Fitting a nanobody to an anti-sigma factor antagonist

How does a binder cover a patch of greasy helical side chains while also accommodating the serines, charges and backbone groups scattered among them? Burying hydrocarbon is favorable, but burying a polar group without a partner has a cost. That was the problem posed by this site on a bacterial anti-sigma factor antagonist.

The target sequence was: MQASILNEAGKAVIKLVGRFDFNTHREFRGSYEPLVSDTSVRSVVVDFSGVDYLDSSALGMLLMLRDKLGGANKEVALTGVRGNVKQVLDIANFGKLFQIS

The starting nanobody was: EVQLVESGGRLVRTGGSLRLSCAASGFTFSNSLMGWFRQAPGKEREVVAAIDGLLGLTWHADFVKGRFTISRDNAKNTVYLQMNSLKPEDTAVYYCAAVDLASLGFGDVKRYWGQGTQVTVSS

Modelled complex:
Amino acid sequence: MQASILNEAGKAVIKLVGRFDFNTHREFRGSYEPLVSDTSVRSVVVDFSGVDYLDSSALGMLLMLRDKLGGANKEVALTGVRGNVKQVLDIANFGKLFQIS
Amino acid sequence: EVQLVESGGRLVRTGGSLRLSCAASGFTFSNSLMGWFRQAPGKEREVVAAIDGLLGLTWHADFVKGRFTISRDNAKNTVYLQMNSLKPEDTAVYYCAAVDLASLGFGDVKRYWGQGTQVTVSS
């Protein structure tokens, strides 16, 4: 998996490409952890448009991200959610925890 | 056949502690997101806590942080919810849930529910 960050006007977008699974834990954490303390960032969007696979640890990593950013008073949303990724997030009821589009 | 069987719900006093268990069978437990939900009378079912299967990362809803702890034992295919400092607001039916991701190929992703266990917290 590759994770890249684009920050524009207080909105940081984390674009994920490839498999989002337990092997990508450190890379994913590294992409959002600096944003937790970045006072210029008010919202974070995780873009799934390049992701076509996730496992249970990916779901756990998203919950951790929400917890950390929410504790820093930052909005969190998921975008580019489609196909099997959308099915998984819908089944896990993540729409109650995230804005998903 | 998938089965999720909750146990441990009972009447406790405010400030008390209780541990719920959920025994799972019929799916690949180690690659499942396990969770506890609760539903109080007249309210929507809400997520309480979740734990992933491969890294063991945990999440807890804000309204239970510091009081409830989810854990899992993959050798026993069991997930637990340790509930401390219970309040009357915690009164609900508690449901174990599983999202089975072993079928993420192009098959169906499935969510499974237990039948629930009643927790009642009295003044």

All structures here were computed, so every effect on binding is a prediction and none is a measurement. Residues are numbered sequentially along each chain, with no antibody numbering scheme.

At the start, the nanobody's CDR2 loop lay against target F22, H25 and the helix beginning at S56, while CDR3 reached across to target V88, I91 and A92. Each step changed the best nanobody so far, which I will call the parent.

The first step, D52->N, L55->D and L101->N, was predicted to weaken binding. In the parent, D52 hydrogen-bonded to target S57, L55 rested on target F22 and H25, and L101 covered target L59. The variant could not be placed reliably. Making both leucines polar probably removed useful hydrophobic surface, though the three changes could not be separated.

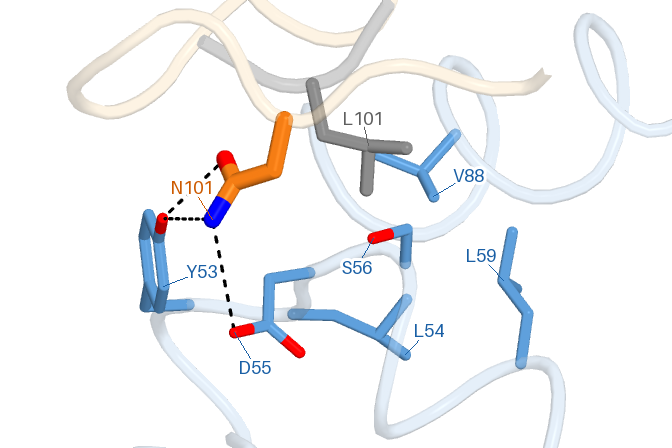
Binder L101->N near target D55, S56 and L59, with the old side chain gray, the new one orange and target residues blue. In every panel, a dashed line is a polar contact in that particular model; the description keeps to bonds found in a majority of the models.

L54->I was predicted to strengthen binding, and it entered the parent. Isoleucine kept the leucine's contacts with target F22 and D55 and added S57. Branching closer to the backbone may have suited that corner, even though binder D52 and the L55 backbone lost their hydrogen bonds to target S57.

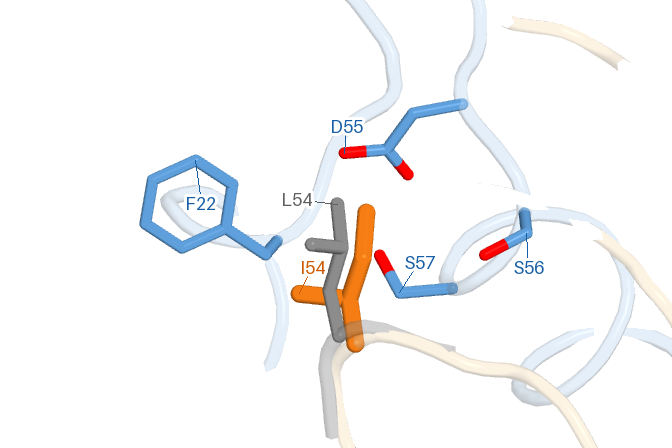
Binder L54->I beside target F22, D55 and S57.

Next came S30->T, L33->V, D52->N and G53->P, which were expected to hurt badly. The parent's L33 had touched target L59 and F94, and its G53 backbone had hydrogen-bonded to target S56. Valine has less reach, and proline restricts the backbone and lacks an amide hydrogen. Either could have mattered, but there was no dependable complex to inspect.

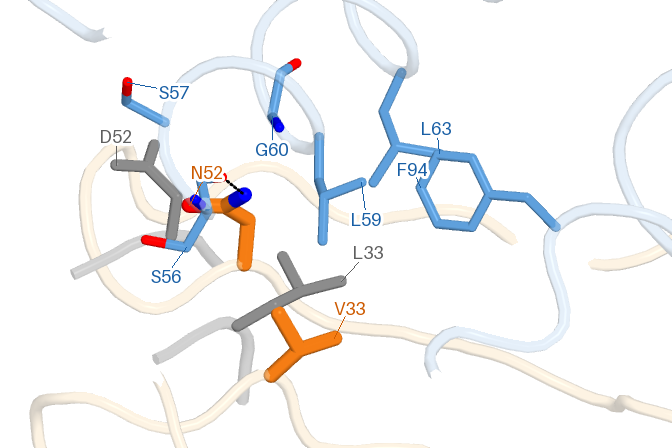
Binder D52->N and L33->V with target S56, S57, L59 and F94.

The combination of L33->H, I54->L, L101->F and R111->I was predicted to bind far worse. It put a polar ring where leucine had met target L59 and F94, and removed the arginine that hydrogen-bonded to the backbone of target I91. Both were plausible costs, although the variant's placement was uncertain.

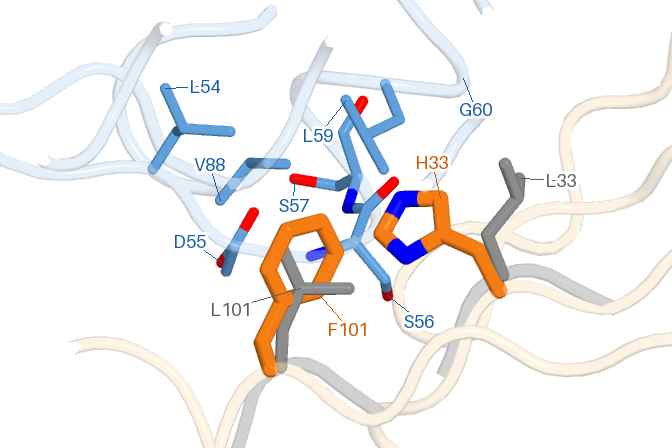
Binder L101->F and L33->H, laid onto the parent's pose, near target S56, L59 and V88.

W59->Q, on its own, was predicted to weaken binding greatly. The tryptophan had lain against target L63 and L97, and without it no convincing binding arrangement emerged. I infer that these leucines needed a broad, largely nonpolar cover, which a flexible amide could not supply.

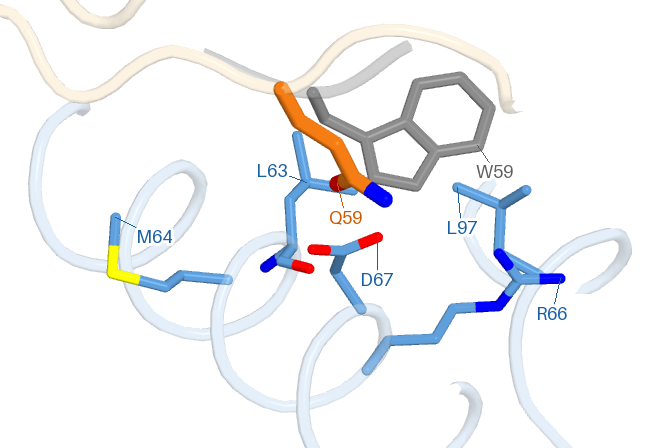
Binder W59->Q near target L63, M64, D67 and L97.

With L57->Y, the nanobody was predicted to bind worse. Tyrosine met target G60, M61 and M64, just as leucine had. Elsewhere, binder E44 lost its salt bridge to target K96, and binder L101 lost touch with target L54. The larger ring may have nudged the whole interface.

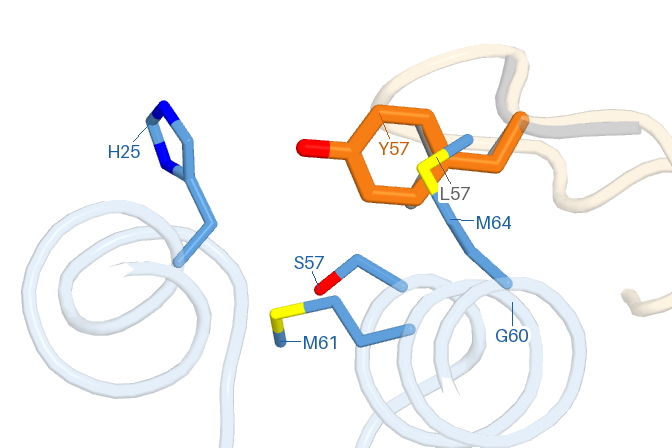
Binder L57->Y against target G60, M61 and M64.

T58->A was expected to help, and it was carried forward. Threonine had made no consistent contact, and alanine only grazed target M64, so the contacts did not explain the gain. An indirect effect on its binder neighbors, L57 and W59, was one possibility.

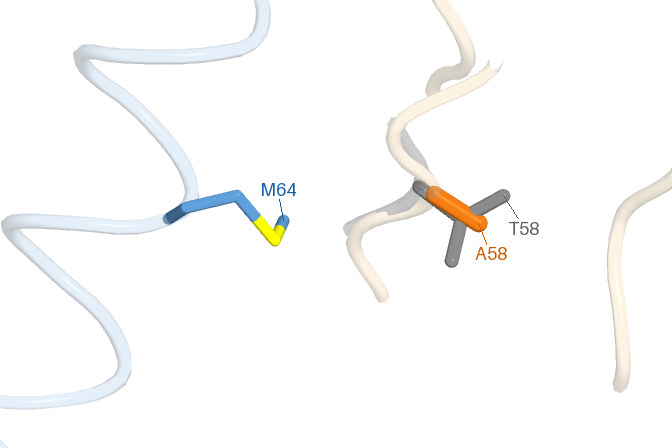
Binder T58->A near target M64.

Together, G53->E, L57->N and R111->L were predicted to weaken binding sharply. They introduced a charge beside target S56, put an amide where leucine had met target M61 and M64, and removed the side chain that bonded to the target I91 backbone. With no trustworthy pose, I could not divide the blame.

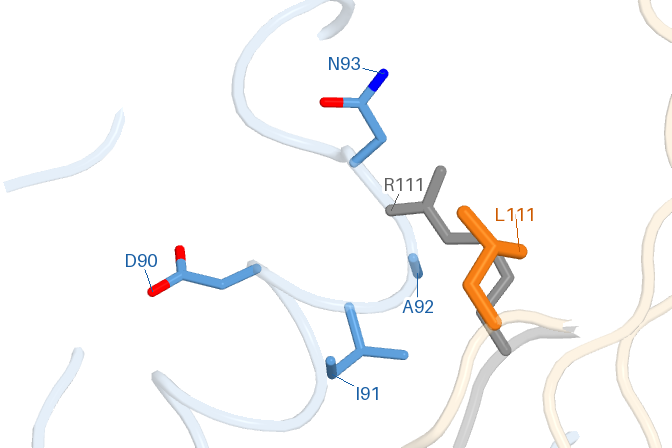
Binder R111->L, laid onto the parent's pose, near target I91 and A92.

The step combining I54->G, A58->T, L101->F and A102->P was expected to hurt. Phenylalanine added a contact with target V88, but glycine gave up the isoleucine's packing on target F22 and D55, and the proline found no steady partner. The loss at position 54, along with the return to threonine at 58, may have outweighed anything the ring offered.

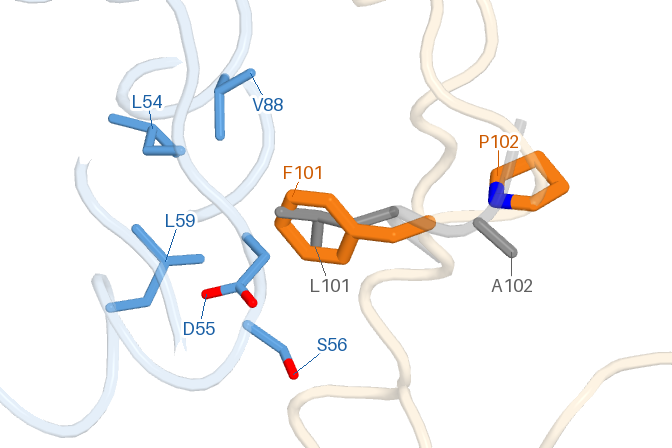
Binder L101->F and A102->P with target D55, S56, L59 and V88.

A variant carrying N31->R, D52->P and L101->F was predicted to bind much worse. In the parent, N31 hydrogen-bonded to target S56, and D52 sat against target S56, S57 and G60. No reliable complex emerged for the variant. Proline might have distorted CDR2, but this step did not isolate it.

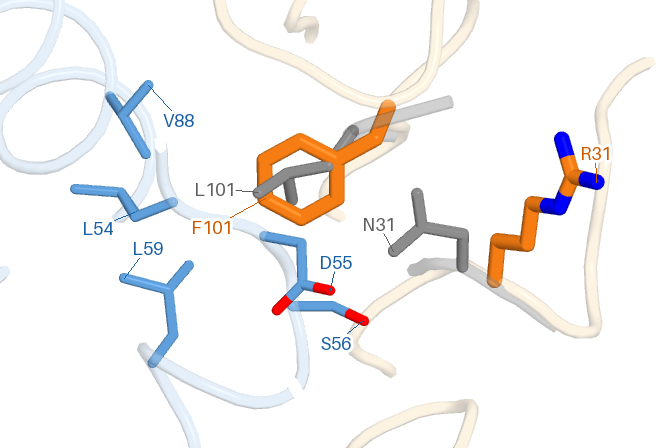
Binder L101->F and N31->R near target S56, L59 and V88.

L33->F, L101->F, L104->P and G107->P were predicted to strengthen binding, and all four joined the parent. F33 kept target L59 and F94 and added L63, while F101 traded target L54 for V88. The rings plausibly filled the space around target L59 more completely. Neither proline made steady contact, though they may have stiffened CDR3. The credit belonged to the set, particularly since F101 had also appeared in losing combinations.

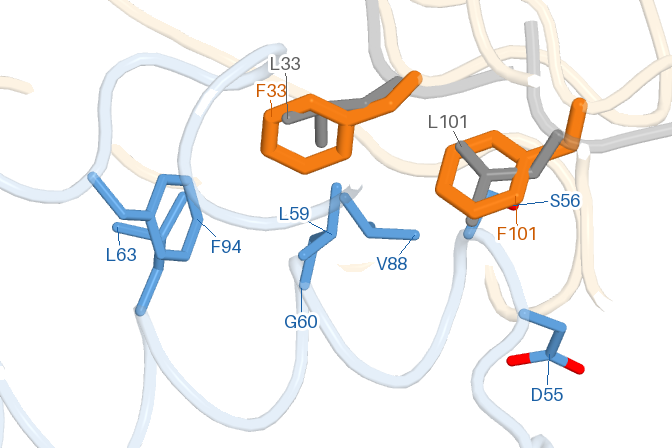
Binder L101->F and L33->F with target L59, L63, V88 and F94.

L57->I was predicted to weaken binding. Both isomers touched target G60, M61 and M64, but with isoleucine the nearby binder W59 lost its packing on target M64 and D67. New backbone hydrogen bonds to target S56 apparently did not compensate. The same swap had been favorable at position 54, so the preferred branching seemed to depend on local shape.

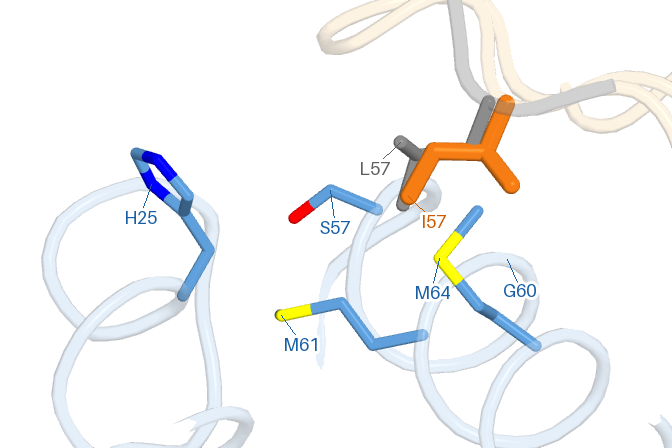
Binder L57->I beside target G60, M61 and M64.

N31->R alone left predicted binding about the same, and the parent was retained. Both residues hydrogen-bonded to target S56 through their own backbone, which probably explained why the side chain mattered so little.

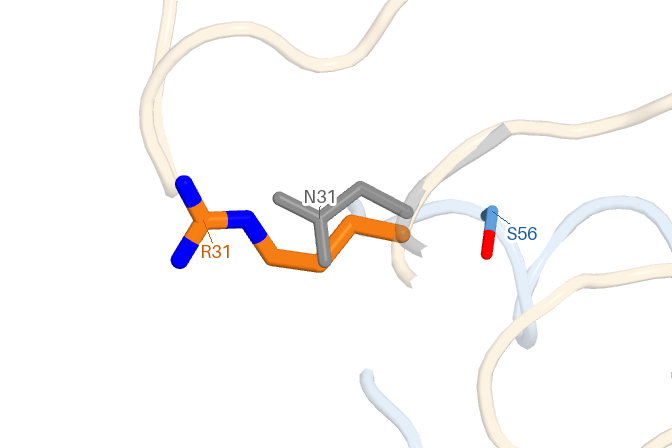
Binder N31->R beside target S56.

L55->F was expected to hurt severely. The ring still met target F22, H25 and S57, but it lost the leucine's contact with target M61. Binder I54 also slipped off target D55, and binder W59 shifted from target M64 to L97. Despite its aromatic lining, this pocket seemed to suit a compact, branched side chain better than a flat ring.

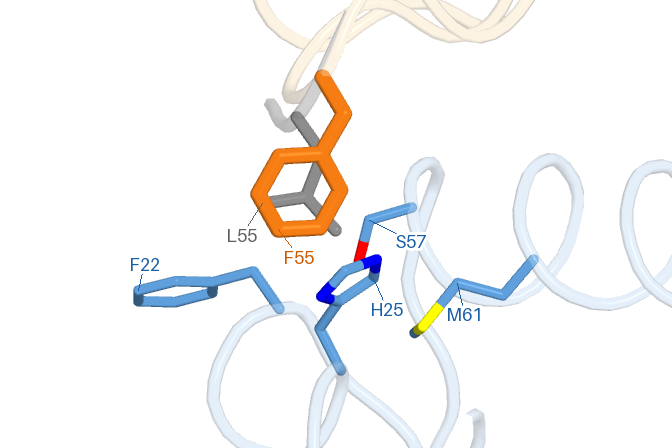
Binder L55->F among target F22, H25, S57 and M61.

A102->G was predicted to make no appreciable difference and was not kept. Neither residue had a lasting contact with the target, so removing the methyl group took nothing obvious from the interface.

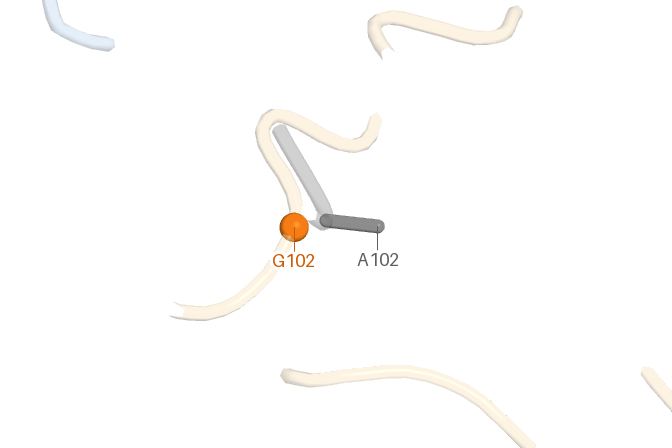
Binder A102->G, with no target residue close enough to be drawn.

With R111->Y, the design was predicted to bind far worse. Tyrosine still leaned on target I91, but the hydrogen bond to that residue's backbone was gone, and binder L55 lost contact with target M61. Carbonyls near the end of a helix often lack partners, and arginine can reach one while laying its carbon chain on a nonpolar surface. Tyrosine apparently supplied only the packing.

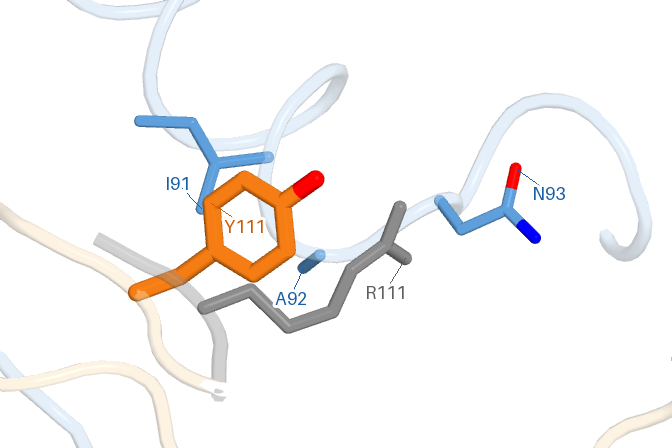
Binder R111->Y near target I91, A92 and N93.

F33->L, F101->L, F106->Y and R111->I were together predicted to weaken binding. Y106 gained hydrogen bonds to the target L54 backbone and, through its own backbone, to target Q87, while L101 kept the ring's partners. However, position 33 lost target L63, and position 111 lost its bond to the target I91 backbone. Those losses may have masked a useful tyrosine, but Y106 was never tested alone.

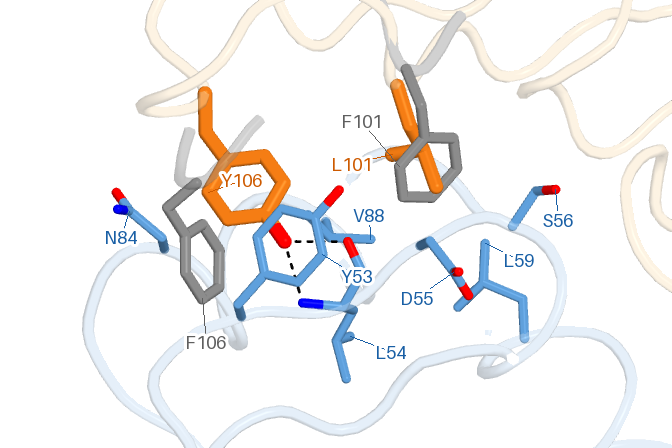
Binder F106->Y and F101->L, with the parent laid onto the new pose, near target Y53, L54, N84 and V88.

N31->R, A102->G and S103->P gave a design that was predicted to bind better, and it became the parent. R31 kept the backbone bond to target S56, positions 102 and 103 made no steady contact, and binder F106 actually lost its packing on target Y53 and V88. The contacts therefore offered no explanation. Since the first two changes had each been neutral alone, the proline or the combination may have favored a useful loop shape.

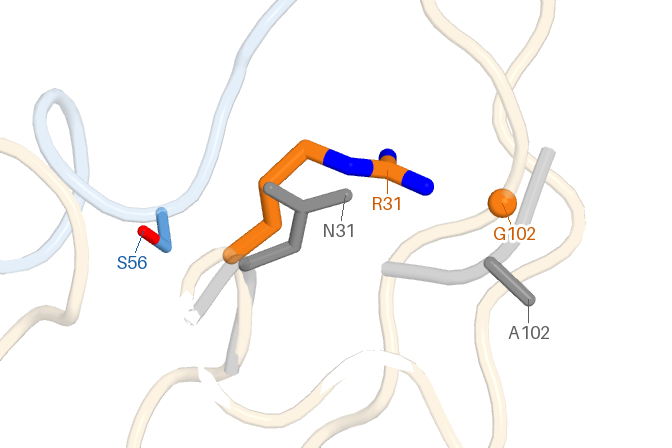
Binder N31->R and A102->G with target S56.

F33->L, D52->N and P104->L were expected to hurt greatly. In the parent, F33 covered target L59, L63 and F94, D52 sat on target S56 and S57, and P104 just brushed target Y53. The variant had no dependable pose. That had happened whenever D52 was replaced, which suggested a role for the aspartate, although other changes always came with it.

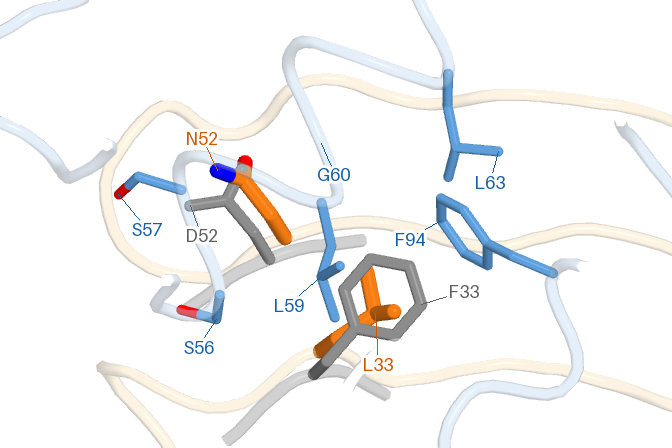
Binder F33->L and D52->N near target S56, S57, L63 and F94.

The best design overall was thus the one carrying N31->R, L33->F, L54->I, T58->A, L101->F, A102->G, S103->P, L104->P and G107->P. It was predicted to bind far better than the start, and its interface was modelled with confidence.

Its sequence was: EVQLVESGGRLVRTGGSLRLSCAASGFTFSRSFMGWFRQAPGKEREVVAAIDGILGLAWHADFVKGRFTISRDNAKNTVYLQMNSLKPEDTAVYYCAAVDFGPPGFPDVKRYWGQGTQVTVSS

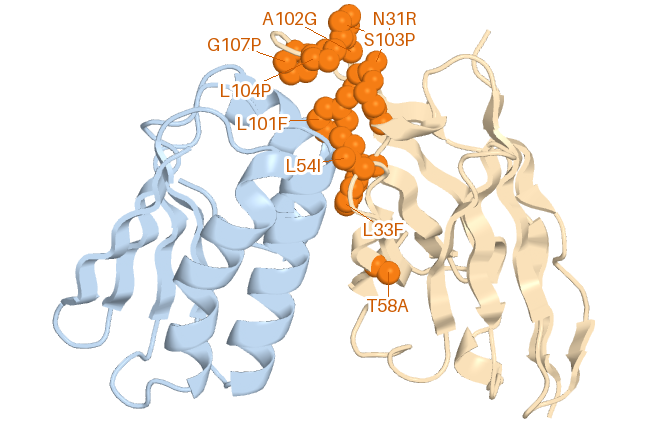
The whole final complex, with the target pale blue, the binder pale orange and side chains that differ from the start as orange spheres.

So what did this target want? The predictions favored hydrophobic side chains of particular shapes along CDR2: isoleucine at 54 against target F22, leucine at 55 between target F22, H25 and M61, leucine at 57 over target G60 and M64, and tryptophan at 59 on target L63. They also favored arginine at 111, bonded to the target I91 backbone, and alanine over threonine at 58. Single changes supported each of these preferences.

With less certainty, because the evidence came from combinations, the predictions favored phenylalanines at binder positions 33 and 101 around target L59, aspartate at 52 beside target S56 and S57, and prolines at CDR3 positions with little target contact. They argued against making the hydrophobic core polar, putting prolines at 52 or 53, enlarging the leucines at 55 or 57 into rings, and giving up the hydrogen bond at 111 for packing alone.